The target was a lamin tail domain-containing protein from Myxococcia.

Target sequence: MPLVFEEVHATSERKKVNEEWFVLANHGSSPVNTAGLNVIVAPRGKRGSVLGQIDPGFVLQPGEKILILSGSPGKKSQGTPPERPGLKTYYLFSPVPLLAGDGTTIRWTLNQVDVAKVTYAAAALDGVTAAVTDGGAPEPAL

Starting minibinder: DEMFELLSLLGTPIPIENGGVVIVRLKDIKRMGEEEFDEVLDRLMKGFVVRAAYDPKIETYIMRVYYKTEEDLEAAANQ

Every structure and binding outcome here was computed, and none was measured.

## Variant 1: R51Y/Y61L

In the starting binder, R51 on strand 3 hydrogen-bonded to the backbone of target Q53, and Y61 on strand 4 lay against target P73 and Y91. Predicted affinity fell steeply with R51Y/Y61L. No reliable binding pose emerged. Tyrosine may have been too rigid to replace arginine, or leucine too small to replace the ring.

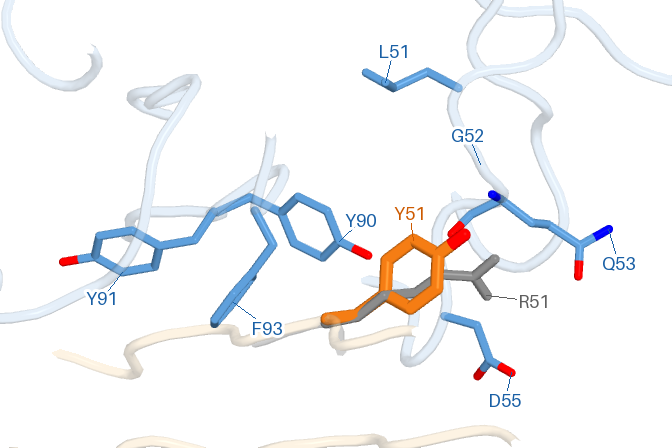
R51Y laid onto the earlier pose near target Q53, D55 and Y90, with the old side chain gray, the new one orange and target residues blue. These views use one predicted model apiece and draw its polar contacts as dashes; a bond that most other predictions lack is treated as absent in the text.

## Variant 2: A52L/D55P

Both swaps lay in strand 3, where A52 paired its backbone with target Y91 and touched target F93, and binder D55 grazed target K88. The variant was predicted to bind far worse and could not be placed with confidence. Leucine may have crowded the alanine's space, while proline, with its restricted backbone, may have distorted the strand.

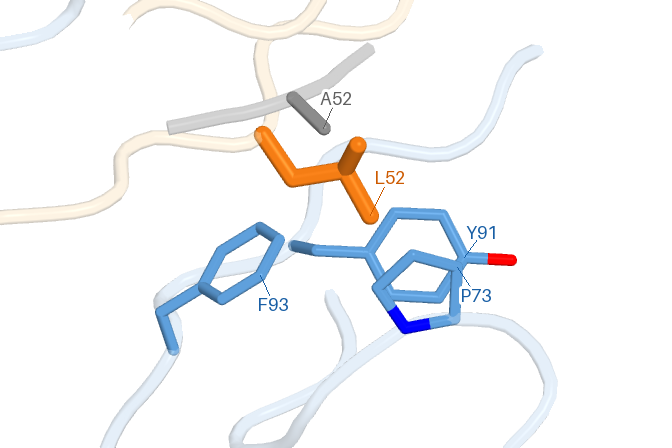
A52L laid onto the earlier pose beside target P73, Y91 and F93.

## Variant 3: D38E/A76E

Binder D38, on helix 3, only brushed target P73, G74 and K75, and A76 on helix 4 made no lasting contact. Predicted affinity rose, making this variant the running best. E38 rested against target K75, while E76 stayed clear of the target. Binder F37 also gained target P73, and R51 gained a hydrogen bond to the backbone of target L92. Glutamate's extra reach toward the lysine-bearing loop plausibly helped, though neither swap was tried alone.

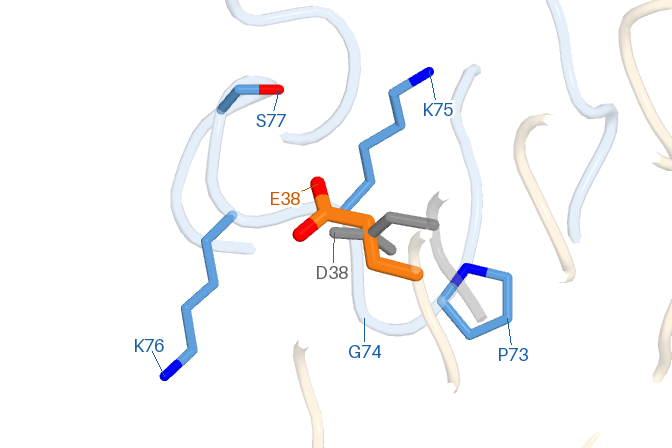
D38E beside the target loop from P73 to S77.

## Variant 4: L41F/D42N

On helix 3, L41 sat against target P73 and F93, and D42 formed a salt bridge with target K75. This variant was predicted to bind much worse than the running best, and its pose was uncertain. Asparagine removed the charge needed for the bridge, and phenylalanine may have fitted the leucine's space poorly.

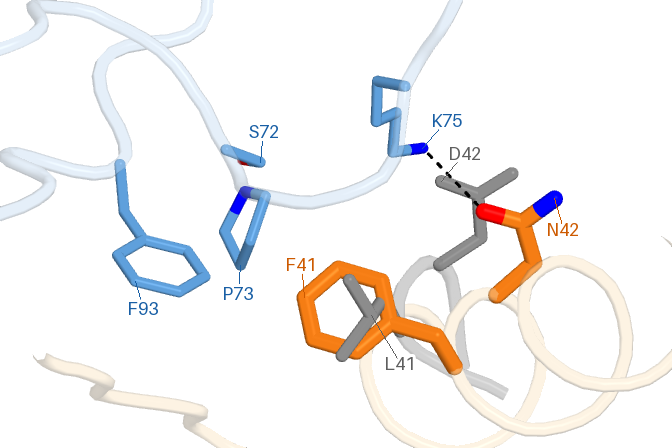
L41F and D42N near target P73, K75 and F93.

## Variant 5: M45R/P56F

Binder M45 on helix 3 touched target F93, and binder P56, just past strand 3, nestled against the target loop from P85 to K88. Predicted affinity fell sharply, with no dependable pose. The swaps put a charge beside an aromatic ring and exchanged a compact, rigid loop residue for a bulky one. Either could have been responsible.

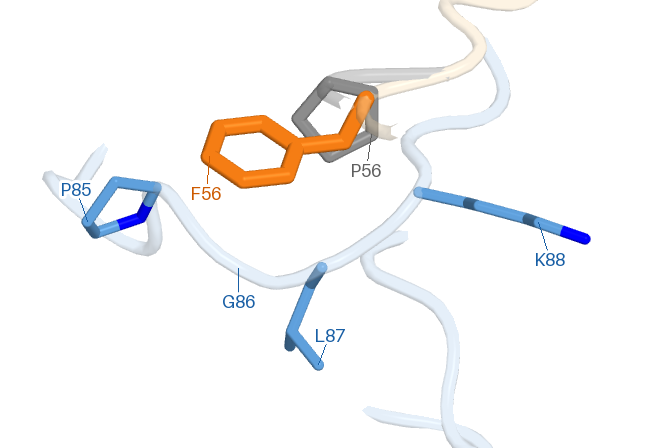
P56F laid onto the earlier pose beside target P85, G86, L87 and K88.

## Variant 6: L41F/R51H

Binder L41 contacted target P73 and F93, while R51 hydrogen-bonded to the backbones of target Q53 and L92 and leaned on target Y90. The pair was predicted to bind far worse. The complex was too uncertain to read, but histidine probably lacked the reach for arginine's bonds, and L41F had now appeared in two large losses.

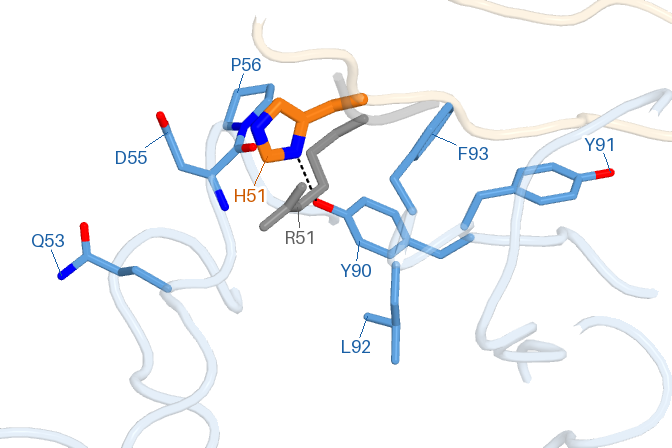
R51H among target Q53, Y90 and L92.

## Variant 7: A52G/A53P

Binder A52 paired with the backbone of target Y91 and touched both Y91 and F93, while its neighbour A53 met target Y90. A large fall in predicted affinity followed, and no convincing pose remained. Glycine loosens a backbone and proline lacks an amide hydrogen, so together they probably undermined the strand that paired with the target.

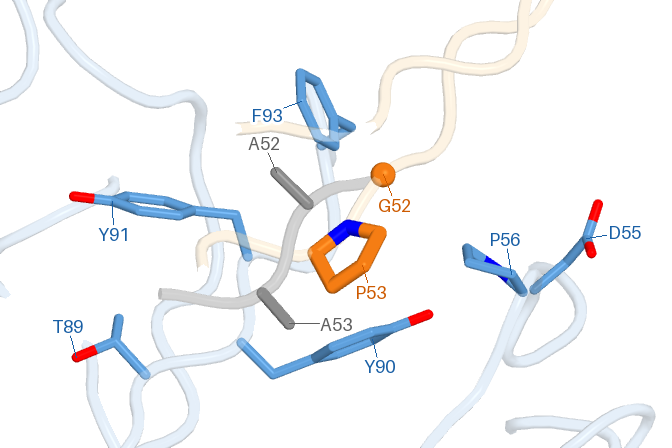
A52G and A53P opposite target T89, Y90, Y91 and F93.

## Variant 8: R51N/P56G

These swaps replaced binder R51, bonded to target Q53 and L92, and binder P56, seated against target P85 to K88. Predicted affinity fell a long way, leaving the pose unresolved. Asparagine may have been too short for arginine's role, and glycine offered neither proline's surface nor its stiffness.

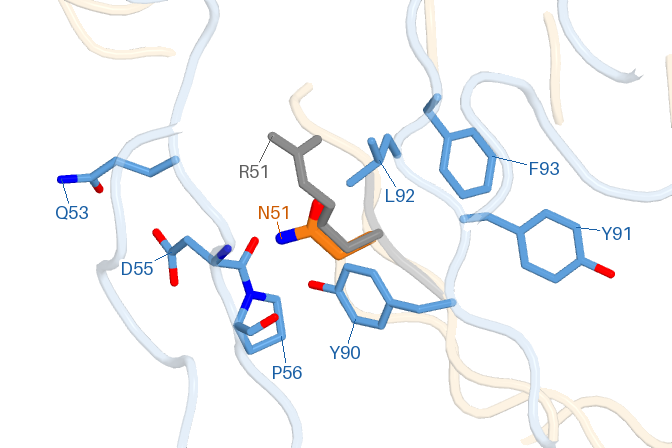
R51N laid onto the earlier pose near target Q53, Y90 and L92.

## Variant 9: T60I/R64F

On strand 4, T60 had no stable target contact. R64 touched target P56, but no longer showed the salt bridge to target D55 seen in the starting design. The variant was predicted to bind better and became the running best. F64 kept the contact with target P56, and I60 made none. A nonpolar side chain may have suited the proline ring better, though isoleucine could also have steadied the binder's strand.

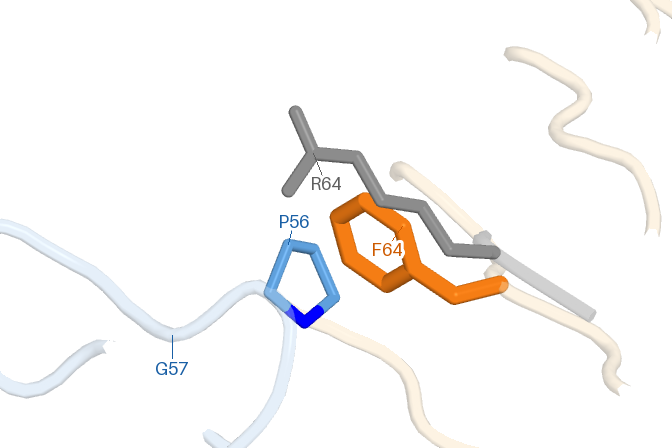
R64F beside target P56 and G57.

## Variant 10: E38G/F64Q

Binder E38 lay along target K75, and F64 covered target P56. Predicted affinity fell with this pair, and both swaps were set aside. G38 hardly reached target K75, while Q64 still met target P56. The loss could reflect the missing glutamate, a helix loosened by glycine, or a more polar partner for the proline.

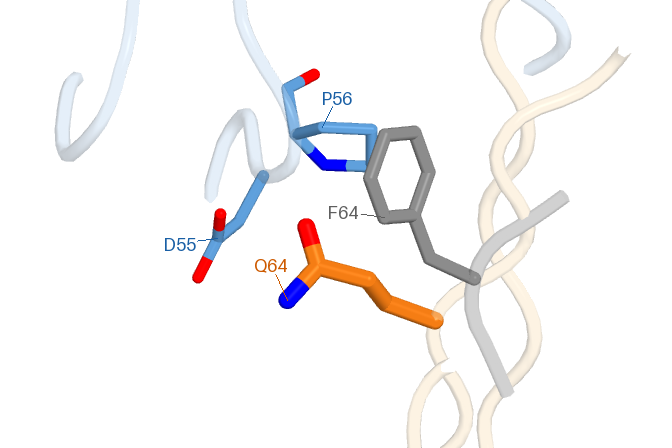
F64Q next to target D55 and P56.

## Variant 11: M3I/I58T

Neither binder M3, on helix 1, nor I58, in the loop before strand 4, held a lasting contact with the target. The variant was predicted to bind better, and both swaps joined the running best. The new residues also stayed off the target, so the contacts did not explain the gain.

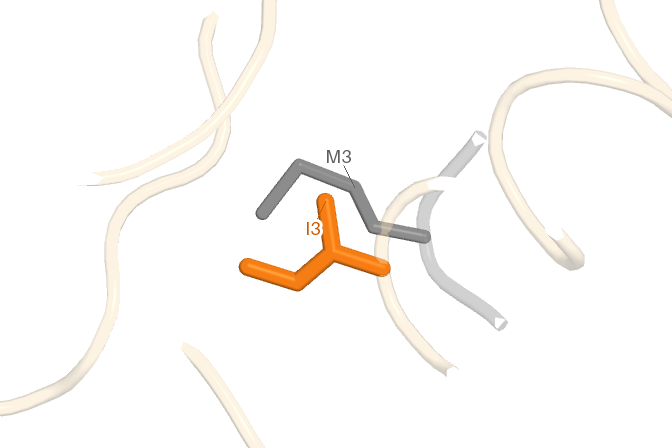
M3I, with no target residue near enough to be drawn.

## Variant 12: F64M/Y66K

On strand 4, F64 rested on target P56, and Y66 only skimmed target D55 and P56. Predicted affinity rose, giving a new running best. M64 preserved the proline contact, while K66 lay against both target residues and formed a salt bridge with D55. Lysine seemed well suited here, with a hydrocarbon stem for the proline and a positive tip for the aspartate, although methionine may have shared the credit.

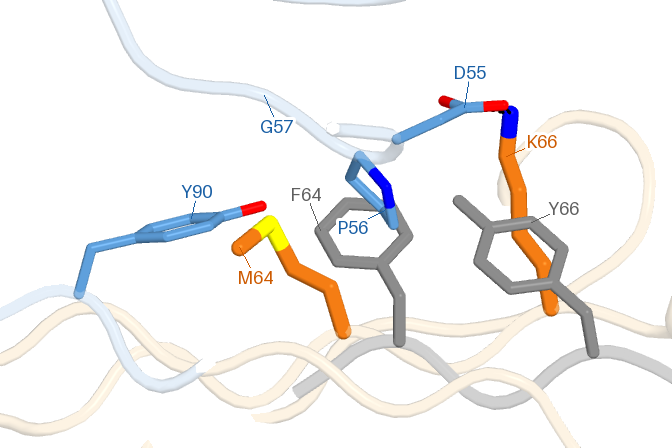
Y66K and F64M near target D55, P56 and G57.

## Variant 13: M45R/R51Q

Binder M45 touched target F93. R51 bonded to the backbones of target Q53 and L92 and contacted target P56, Y90 and L92. Predicted affinity was essentially unchanged, and the running best was kept.

Q51 retained the bond to target Q53, added bonds to the target's D55 backbone and Y90, and touched target I54, D55, Y90 and L92. R45 still met target F93 but brought a positive charge close to target K75. Binder E38 traded its contact with target G74 for a salt bridge to K75, and F37 lost target P73. Gains and losses may have cancelled. That M45R was tolerated here cast more suspicion on P56F in variant 5, although the backgrounds differed.

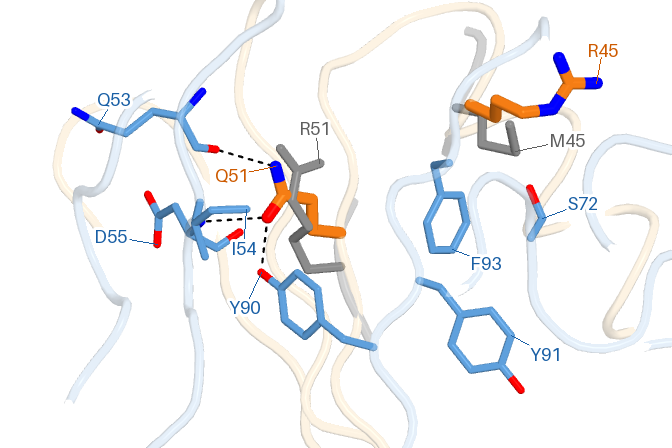
R51Q and M45R with target Q53, D55, Y90 and F93.

## Variant 14: V50L/R51Y

Binder V50 touched target F93, next to R51 and its bonds to target Q53 and L92. This variant was predicted to bind much worse. L50 still reached target F93, but Y51 merely lay against target D55 and P56, without either hydrogen bond or the Y90 contact. Binder E38 also lost target G74. The missing bonds were a likely cause, consistent with variant 1, though leucine's extra bulk could have contributed.

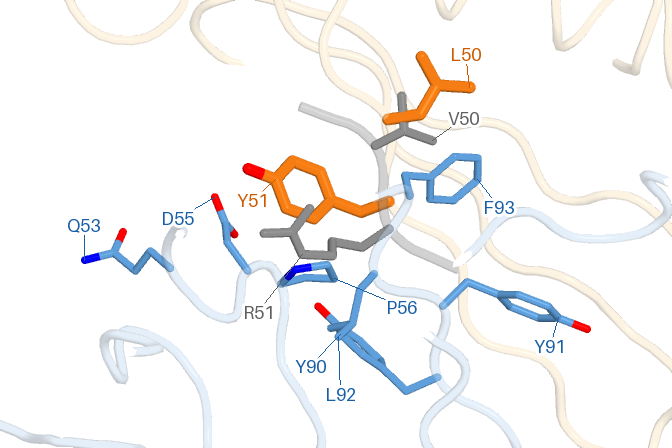
R51Y and V50L near target Q53, D55, P56 and F93.

## Variant 15: E38K/L41F

On helix 3, E38 contacted target G74, and L41 spanned target P73 and F93. Predicted affinity fell heavily. K38 only grazed target K75, F41 kept target P73 but lost F93, and binder F37 came away from P73. A lysine facing a positively charged loop, together with a larger ring at 41, probably unseated the helix.

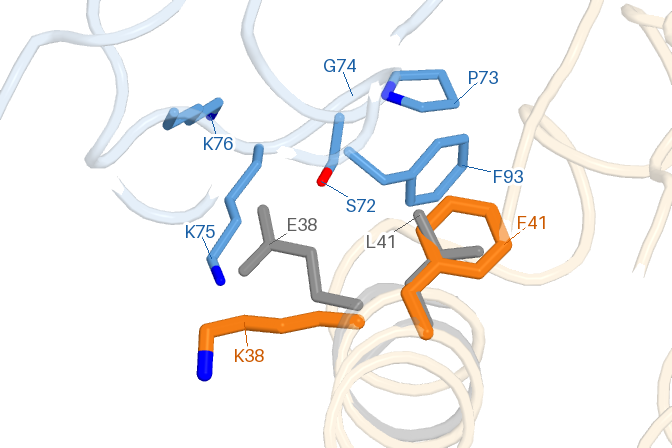
L41F and E38K beside target P73, G74, K75, K76 and F93.

## Variant 16: Y61G/E71Y

Binder Y61 lay against target P73 and Y91, while E71 on helix 4 had only a faint contact with target Q53. The variant was predicted to bind far worse. G61 made no lasting contact, L41 lost target P73, and E38 lost target G74. Y71 reached target V50 and binder A52 picked up target P73, but these gains apparently could not make up for removing the ring at 61.

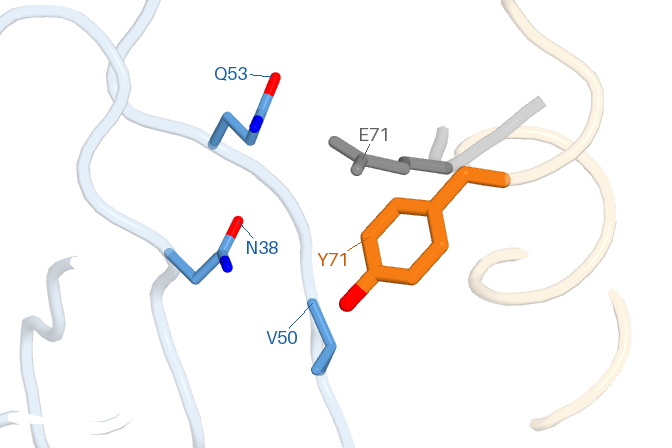
E71Y near target N38, V50 and Q53.

## Variant 17: L41F/R51K

Binder L41 sat against target P73 and F93, and R51 linked the backbones of target Q53 and L92. Predicted affinity again fell steeply. F41 retained both of leucine's partners. K51 kept the bond to target L92 and touched target D55, Y90 and L92, but lost the bond to Q53. Binder N78 gained target S49, and E38 lost target G74. Positive charge at 51 may have mattered less than hydrogen-bond geometry, though L41F, which accompanied a large loss every time, could also explain the result.

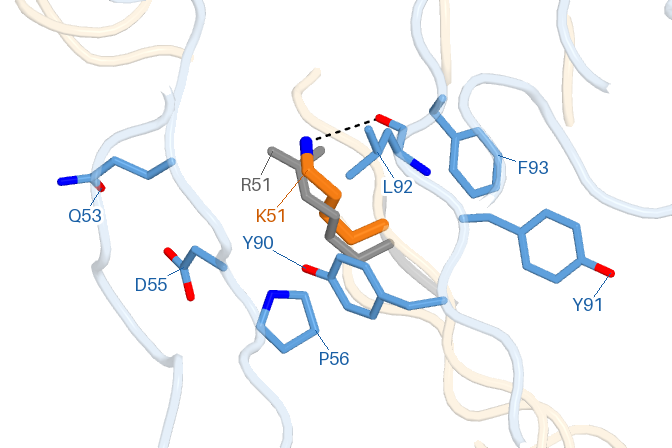
R51K among target Q53, D55, Y90 and L92.

## What the target wants from a binder

The best design overall was variant 12, carrying M3I/D38E/I58T/T60I/R64M/Y66K/A76E. It had a confidently modelled interface and was predicted to bind far better than the start.

Final minibinder: DEIFELLSLLGTPIPIENGGVVIVRLKDIKRMGEEEFEEVLDRLMKGFVVRAAYDPKTEIYIMMVKYKTEEDLEAEANQ

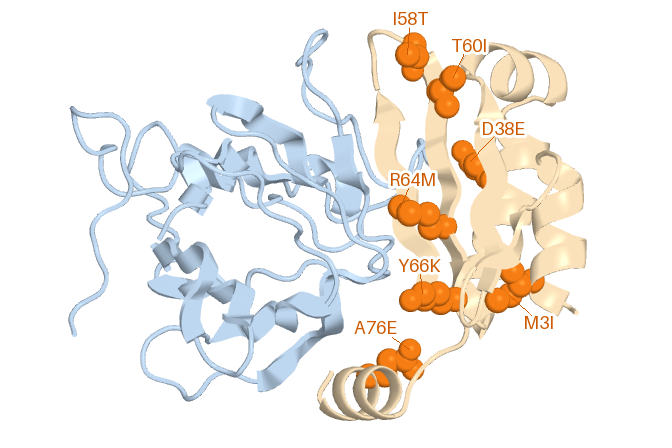
The final complex, with the target pale blue, the binder pale orange and the side chains changed from the start as orange spheres.

The predictions favored an intact strand pairing, with the backbones of binder A52 and Y54 bonded to target Y91 and T89, followed by binder P56 against the target's G86 to K88 loop. Target P73, Y91 and F93 formed a hydrophobic patch, covered by binder F37, L41, M45, V50, A52, Y61 and M63. The favored choices there were a small alanine at 52, leucine at 41 and an aromatic ring at 61, while 45 was more forgiving.

Binder position 51 appeared to need a long, polar side chain able to bond to the backbone of target Q53. Arginine did so, as did glutamine alongside M45R. The target's K75 and K76 were best faced by acidic residues, with binder E34 and D42 forming salt bridges and E38 lying close by. At target D55 and P56, the predictions favored a nonpolar residue at binder 64 and lysine at 66.

The predictions argued against proline or glycine in the pairing strand, replacing binder P56, phenylalanine at 41, rings at 51, stripping the side chain from 61, and removing or reversing the negative charge on helix 3. Because every swap was tried with a partner, these preferences remain inferences about individual positions.